Researcher: Which surface does this 72-residue minibinder cover on its target, large ribosomal subunit protein uL24?

The target is: MALKLRRNDEIIILTGKDKGKKGIIKNILSSNKAIVNGLNLVKKHQKPLPSQNKNGGILEKEAPIQISNIAIFNPELKKADRIGFRFEEGKKVRFFKSNKKTIK

The starting binder is: SEYDEVDDMFALVLIGLPEDDSPRIRRLRRKAAAFRRELMENPNISPREMRRLRRKAMRLMRIVFLDEDDDD

Backbone model:
């Protein structure tokens, strides 16, 4: 399953709080975990300077998303789609199932 | 492969579910996502477990696309 989605694919969230949001895969971490650019942001506290009256900074980082909750986004049809595989000139390629277009 | 086919069926269910968030639709969405997670987290799944997941996927597809009852 992780083999269907790759780094730099545009995806859309199918379920959960961020349902309907789109993003680009930054990293595939496992068979079911990925980092998506700009999605599932969590706040992390930066250490404040202990000897000064300074506020610590709050940074946002992408937390892992379950791949089972996402789908490839078809840019031509502007909707969630599914990935198929076929051979073109002896090479296995991915294609969008809705319009049969090759993915990259 | 059968893995790709069954994953595709769960993805089709998730994409095809209505956008409303009624308790029934939320329940179906959670079910489909949970079964899909089960498949993805077991890449060396046994033939028996694969058949079980395929039956679940077929049942969900009938509920979503053929408007059958979900009291299975």
């Amino acid at each position: 399953m992780a083999l269907k989605l790759r780094r730099n694919d545009e995806i859309i969230i199918l379920t959960g709080k961020d349902k309907g949001k789109k993003g680009i895969i930054k990293n595939i971490l496992s068979s079911n975990k990925a980092i998506v650019n700009g999605l599932n942001l969590v706040k992390k506290h930066q250490k404040p300077l202990p000897s000064q009256n300074k506020n610590g900074g709050i940074l946002e980082k992408e937390a892992p998303i379950q791949i089972s909750n996402i789908a490839i986004f078809n840019p031509e049809l502007k909707k969630a789609d599914r990935i198929g595989f076929r051979f073109e000139e002896g090479k296995k390629v991915r294609f969008f199932k809705s319009n049969k277009k090759t993915i990259k | 492969s059968e893995y790709d086919e069954v994953d595709d069926m769960f993805a089709l269910v998730l994409i095809g579910l209505p956008e409303d968030d009624s308790p029934r639709i939320r329940r179906l969405r959670r079910k489909a996502a949970a079964f899909r997670r089960e498949l993805m987290e077991n890449p060396n799944i046994s033939p028996r477990e694969m058949r079980r997941l395929r039956r679940k996927a077929m049942r969900l597809m009938r509920i979503v696309f053929l408007d059958e009852d979900d009291d299975d």

Modeller: Two binder helices cover a patch combining the target's basic Lys4, Lys19, Arg82 and Lys97, nonpolar Leu14 and Ile67, and polar Asn32, Gln66 and Ser68. Every structure and outcome here is a computed prediction, with no binding measured.

Researcher: The starting binder is our baseline, the best design so far. R29I replaces a helix 2 arginine lying against target Thr15 and the similarly charged Lys19. Does it help or hurt?

Modeller: It hurts predicted binding badly, so the baseline stays. No reliable pose emerges to explain why, though a nonpolar side chain may suit these polar neighbours poorly.

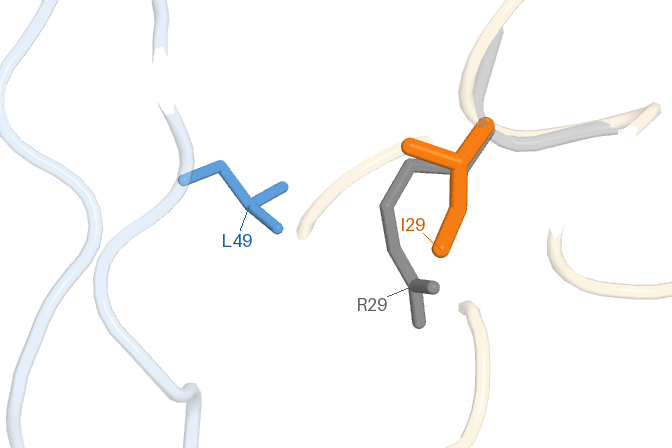
R29I with the old binder overlaid on the new pose, showing the old side chain in gray, the new in orange and target Leu49 in blue. Here and below, any dashes link polar atoms that lie close in one sampled model; the text counts only contacts that most of the models share.

Researcher: Next come M40Y, E41D and D69P. In helix 2, Met40 contacts target Asn32, Ile67 and Ser68 and makes a backbone hydrogen bond to Ser31, while Glu41 touches and hydrogen-bonds to target Asn32. The binder's loop residue Asp69 has no steady contact. Do these undermine the baseline?

Modeller: No, they are predicted to build on it, and all three carry forward. Tyr40 keeps the packing without the backbone bond, Asp41 keeps the hydrogen bond, and binder Asp8 gains a salt bridge to target Lys4. The ring may cover that patch better, but no single mutation can be credited.

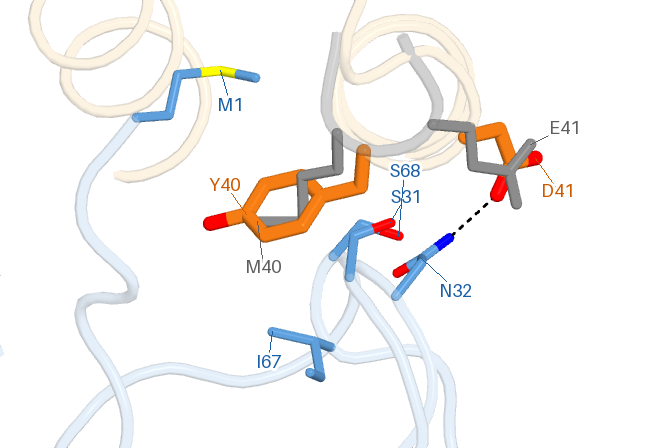
M40Y and E41D with target Ser31, Asn32, Ile67 and Ser68.

Researcher: Ala11 in helix 1 grazes target Arg82, and Arg37 in helix 2 rests on target Gln66. Assess whether A11F with R37A damages binding.

Modeller: It does; predicted binding suffers greatly, and the pair is dropped. Phe11 reaches target Leu14, Ala71, Ala80, Asp81 and Arg82, but Ala37 only skims Gln66 and Ser68. Binder Asp7 and Asp8 lose their bridges to target Lys4, and binder Leu12 leaves Arg82. This round cannot separate the two mutations.

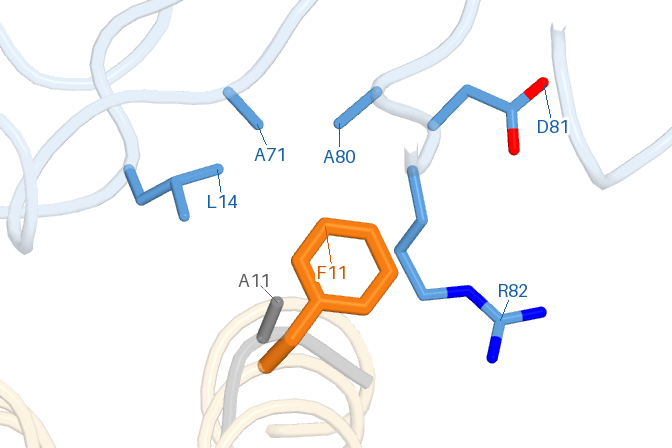
A11F with target Leu14, Ala71, Ala80, Asp81 and Arg82.

Researcher: In helix 1, Asp4 touches target Lys4 and Asp7 forms a salt bridge with it. Would D4Y with D7E bind any differently?

Modeller: Yes, far more weakly in the prediction, with no dependable pose, so neither stays. Removing one acid and lengthening another may spoil the charge match around that lysine.

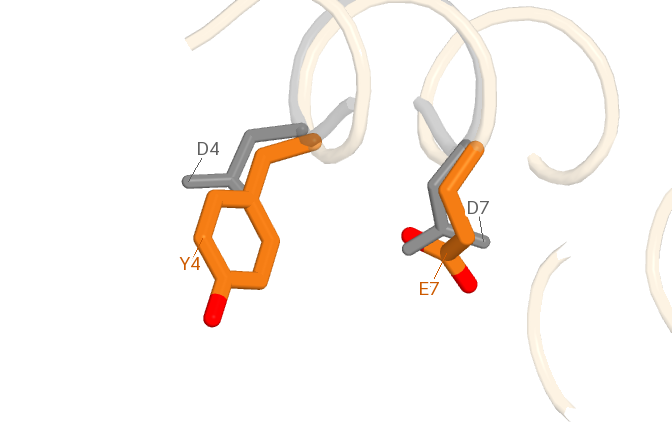
D4Y and D7E, with the old binder overlaid on the new pose.

Researcher: Binder Tyr40 sits against target Asn32, Ile67 and Ser68, while loop residue Pro43 brushes target Met1 and Ser31. Does Y40I with P43E help or hurt?

Modeller: It hurts modelled binding severely and is discarded. The binder's placement becomes uncertain, perhaps from losing the ring, adding a loop charge, or both.

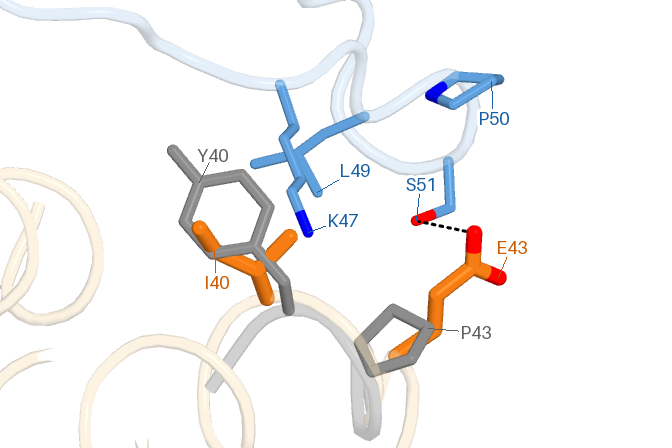
Y40I and P43E, with the old binder overlaid on the new pose beside target Lys47, Leu49, Pro50 and Ser51.

Researcher: D7Q alone neutralizes an acid paired with target Lys4. Does it undermine what the baseline does well?

Modeller: Yes, heavily, by the prediction, so Asp7 stays. No trustworthy pose remains. Negative charge on helix 1 may matter to this basic surface beyond any single salt bridge.

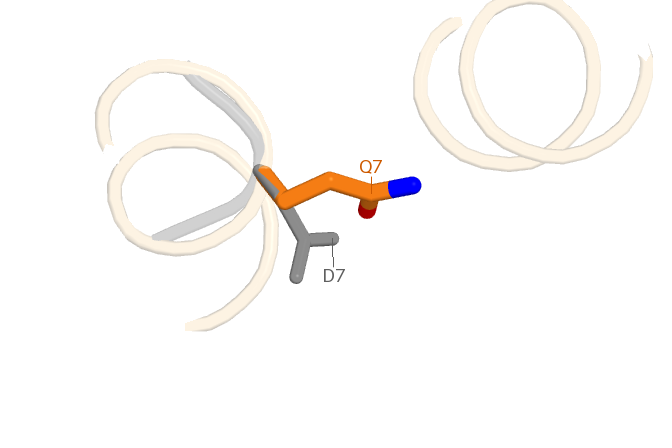
D7Q, with the old binder overlaid on the new pose.

Researcher: A11F returns, now with N42D. Binder Ala11 grazes target Arg82, and its loop residue Asn42 has no lasting contact. Assess whether they damage binding.

Modeller: They don't; predicted binding improves slightly, making this the baseline. Phe11 again spreads over target Leu14, Ala71, Ala80, Asp81 and Arg82. Binder Asp7 and Asp8 again lose their Lys4 bridges, and Leu12 its Arg82 contact, which may offset the added packing.

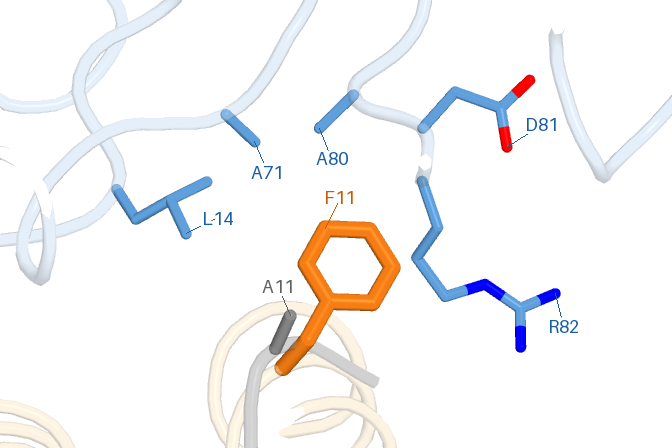
A11F among target Leu14, Ala71, Ala80, Asp81 and Arg82.

Researcher: F11A takes that ring off its five target neighbours while keeping Asp42. Would binding differ?

Modeller: No, essentially not in the prediction, and the baseline keeps Phe11. Ala11 hardly reaches target Arg82. Binder Asp7 and Asp8 regain bridges to target Lys4, while Asp4 loses its bridge there and Asp8 its bridge to Arg82. Packing and charge pairing seem to trade off, so the ring alone cannot claim the previous gain.

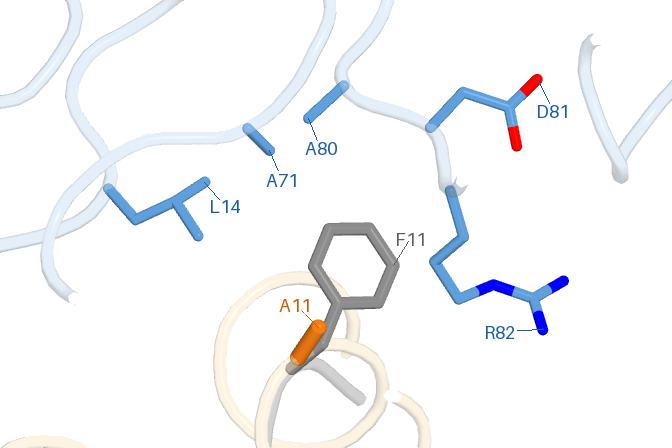
F11A with target Leu14, Ala71, Ala80, Asp81 and Arg82.

Researcher: R37A by itself shortens the arginine resting on target Gln66. Does it help or hurt?

Modeller: It hurts computed binding greatly, leaving no credible pose, so Arg37 stays. Its reach or charge appears important, and its loss probably explains the earlier setback alongside A11F.

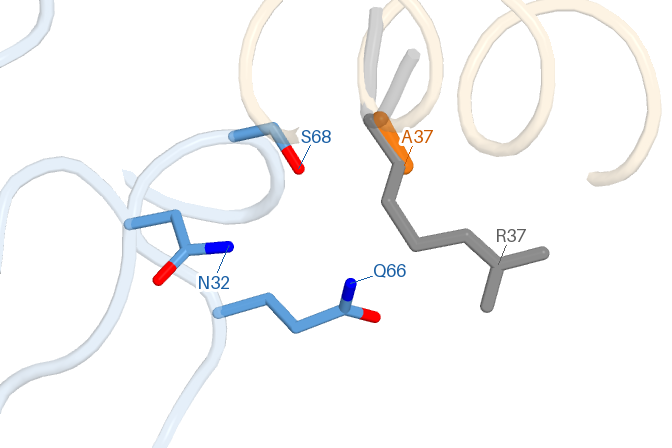
R37A with target Asn32, Gln66 and Ser68.

Researcher: Now that same mutation opposite target Gln66, R37A, comes with I25V, at a helix 2 position without steady contact. Do they undermine the baseline?

Modeller: Yes, predicted binding weakens, and neither is kept. Ala37 only skims target Gln66 and Ser68. Binder Arg36 loses its hydrogen bond to target Ile70's backbone, and Tyr40 loses its Asn32 packing and a backbone bond to Ser31 present in this baseline. Arg37 may therefore steady its neighbours.

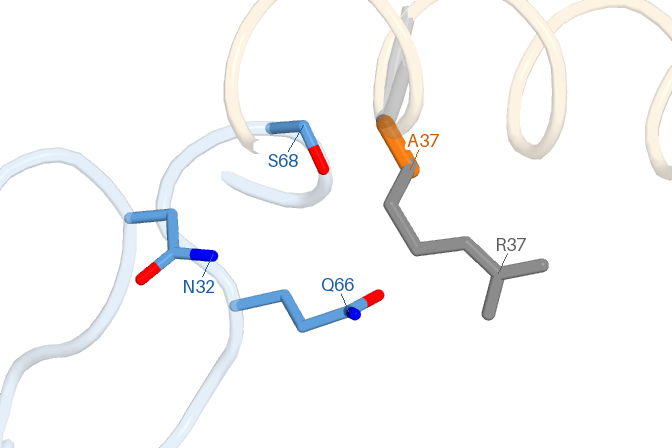
R37A beside target Asn32, Gln66 and Ser68.

Researcher: P43S replaces the loop proline brushing target Met1 and Ser31. Assess whether it damages binding.

Modeller: It doesn't; predicted binding improves, and Ser43 joins the baseline. It has no steady target contact, so contacts don't explain the gain. Serine might let the loop settle more comfortably.

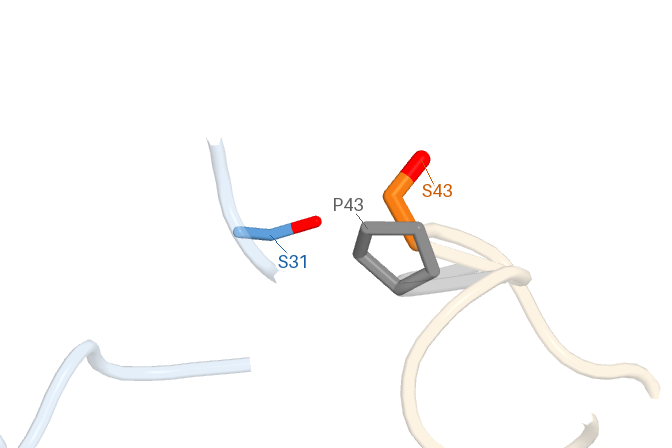
P43S with target Ser31.

Researcher: Would S43M, lengthening that contact-free serine, make the design bind differently?

Modeller: Yes, more weakly as modelled, so serine stays. Met43 brushes target Met1 and Ser31 much as proline did, suggesting that a nonpolar group gains nothing useful here.

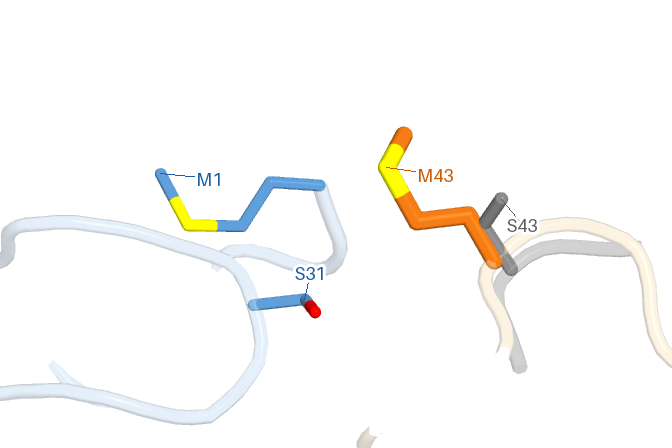
S43M with target Met1 and Ser31.

Researcher: R29T shortens the arginine against target Thr15 and Lys19. Does it help or hurt?

Modeller: Neither, in the prediction, and the baseline stands. Thr29 just reaches target Thr15, which binder Leu14 now contacts. Target Arg82 gains a bridge to binder Asp7 but also nears the positive Arg36. Threonine branches like isoleucine, so polarity may distinguish them, although their baselines differ.

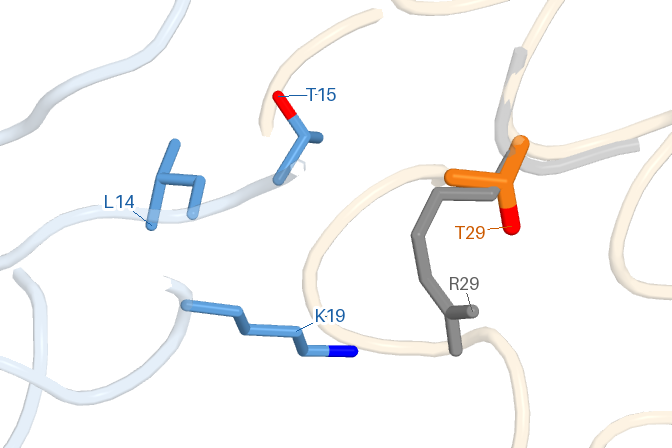
R29T with target Leu14, Thr15 and Lys19.

Researcher: Y40S removes the ring lying on target Asn32, Ile67 and Ser68. Does it undermine the baseline?

Modeller: Yes, predicted binding falls sharply, and Tyr40 stays. The pose is unresolved, but serine is probably too short to span a patch that methionine and tyrosine both cover.

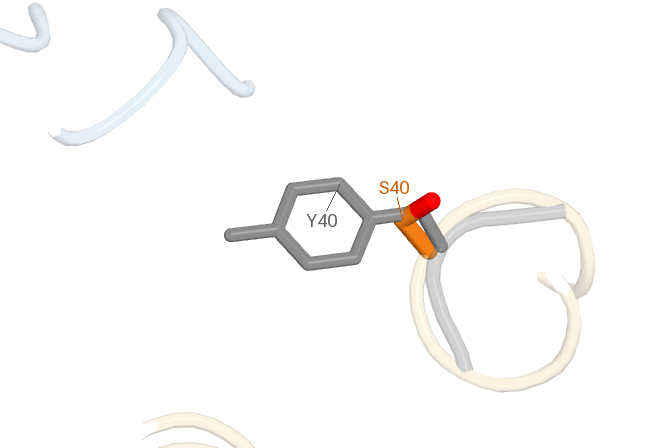
Y40S, with the old binder overlaid on the new pose.

Researcher: The binder's loop residue Glu19 lightly touches target Lys19. Assess whether E19Y damages binding.

Modeller: It does; modelled binding suffers greatly, and it is dropped. Tyr19 still only grazes the lysine. Binder Ala33 gains target Thr15 and Tyr40 gains target Met1, but Phe11 leaves target Leu14. Losing the charge attraction plausibly contributes.

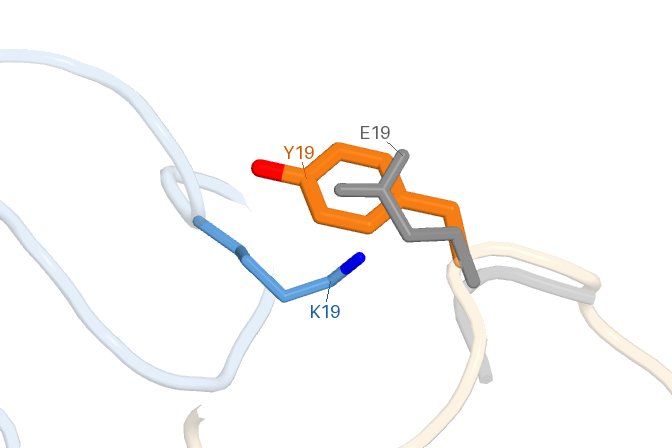
E19Y with target Lys19.

Researcher: Would E19W, replacing the same glutamate near target Lys19, bind differently from the baseline?

Modeller: Yes, slightly more weakly by prediction, so Glu19 remains. Trp19 lies against target Lys19 and Gly20, with a backbone hydrogen bond to the lysine, which binder Asp21 now bridges. Ala33 again gains target Thr15, and Phe11 loses target Leu14. The new lysine contacts may partly repay the missing acid.

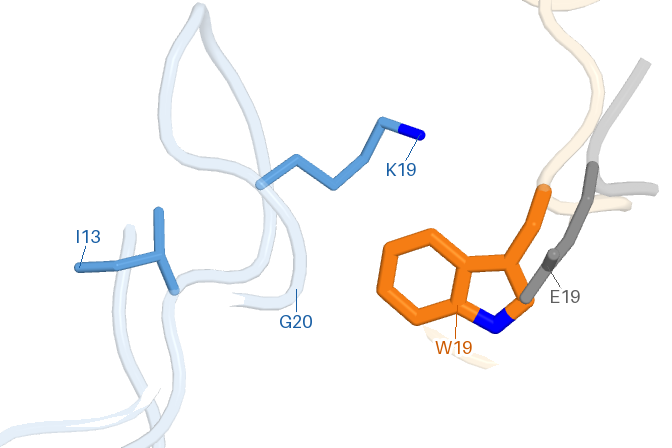
E19W with target Ile13, Lys19 and Gly20.

Researcher: R29Q swaps the arginine on target Thr15 and Lys19 for a neutral amide. Does it help or hurt?

Modeller: Neither, as computed, so Arg29 remains. Gln29 skims both residues, and target Arg82 again bridges binder Asp7 and nears Arg36. Lost packing may balance relief from repulsion by the lysine.

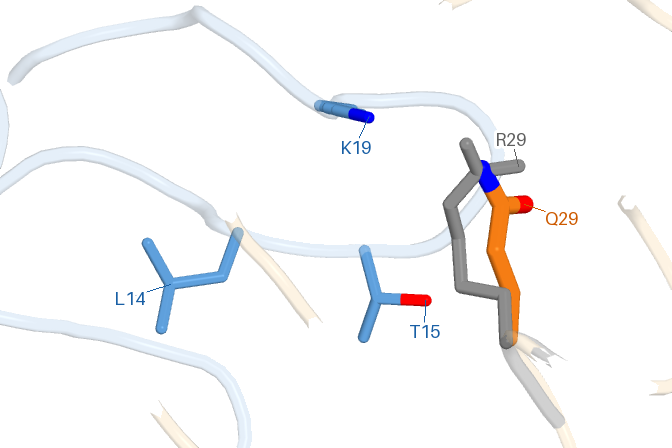
R29Q with target Leu14, Thr15 and Lys19.

Researcher: Ile15 in helix 1 now makes only glancing contact with target Leu14 and Ala80. Does I15W undermine the baseline?

Modeller: Yes, severely in the prediction, so it is rejected. Trp15 meets target Ile12, Lys79 and Ala80, and Ala33 meets target Thr15. However, Asp8 loses its bridge to target Arg82, Phe11 leaves target Leu14, and Tyr40 leaves target Asn32. The bulky ring probably shifts both helices.

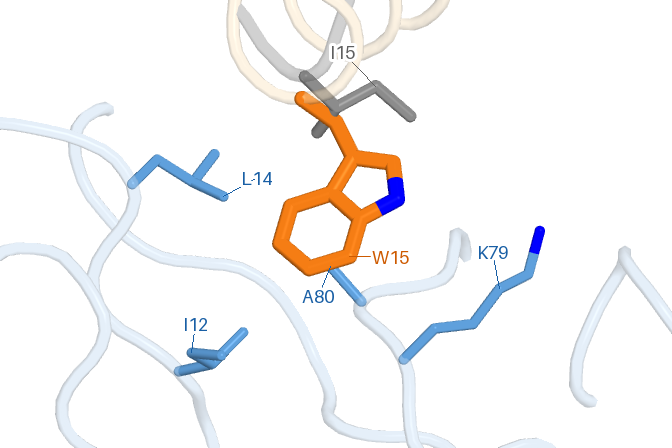
I15W with target Ile12, Leu14, Lys79 and Ala80.

Researcher: D67G changes a loop residue near the binder's C terminus with no steady target contact. Assess whether it damages binding.

Modeller: It doesn't; predicted binding improves slightly, and it enters the baseline. Gly67 has no steady contact either, leaving the gain unexplained.

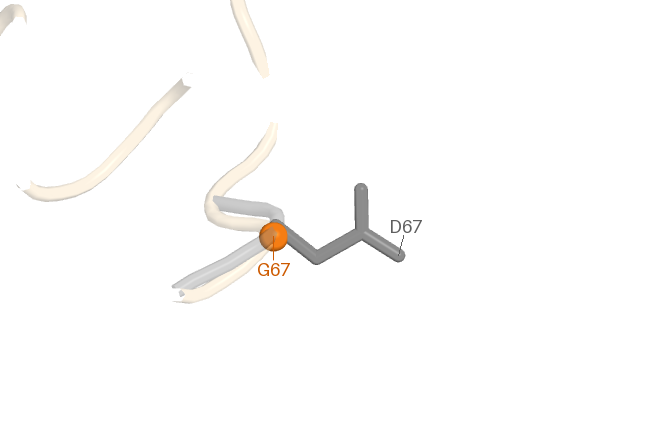
D67G, with no target residue near enough to draw.

Researcher: Which design is best overall?

Modeller: The one carrying A11F, M40Y, E41D, N42D, P43S, D67G and D69P. It is predicted to bind far better than the start, with moderate confidence in its interface.

Its sequence is: SEYDEVDDMFFLVLIGLPEDDSPRIRRLRRKAAAFRRELYDDSNISPREMRRLRRKAMRLMRIVFLGEPDDD

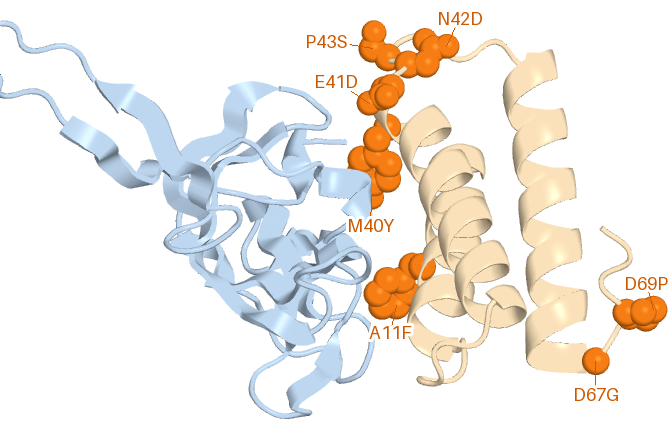
The final complex, with the target pale blue, the binder pale orange and mutated side chains as orange spheres.

Researcher: What does this target want from a binder?

Modeller: The predictions favor an acidic helix 1, with Asp4, Asp7 and Asp8 near the target's Lys4, Arg82 and Lys97, plus Glu19, which bridges target Lys19 in the final design. Phe11 covers the patch around target Leu14 and Ala71, though alanine does about as well.

On helix 2, they favor Arg37 against target Gln66 and a large side chain such as Tyr40 across target Asn32, Ile67 and Ser68. Alongside these, Arg36 hydrogen-bonds to the target backbone at Ser68 and Ile70, and Asp41 to target Asn32. Binder position 29 accepts several polar residues, and serine fares best of those tried at 43.

They disfavor neutralizing binder Asp7, trimming positions 37 or 40, isoleucine at 29, tryptophan at 15 and aromatics at 19, especially tyrosine. Added bulk can make new contacts while costing those that already hold the helices in place.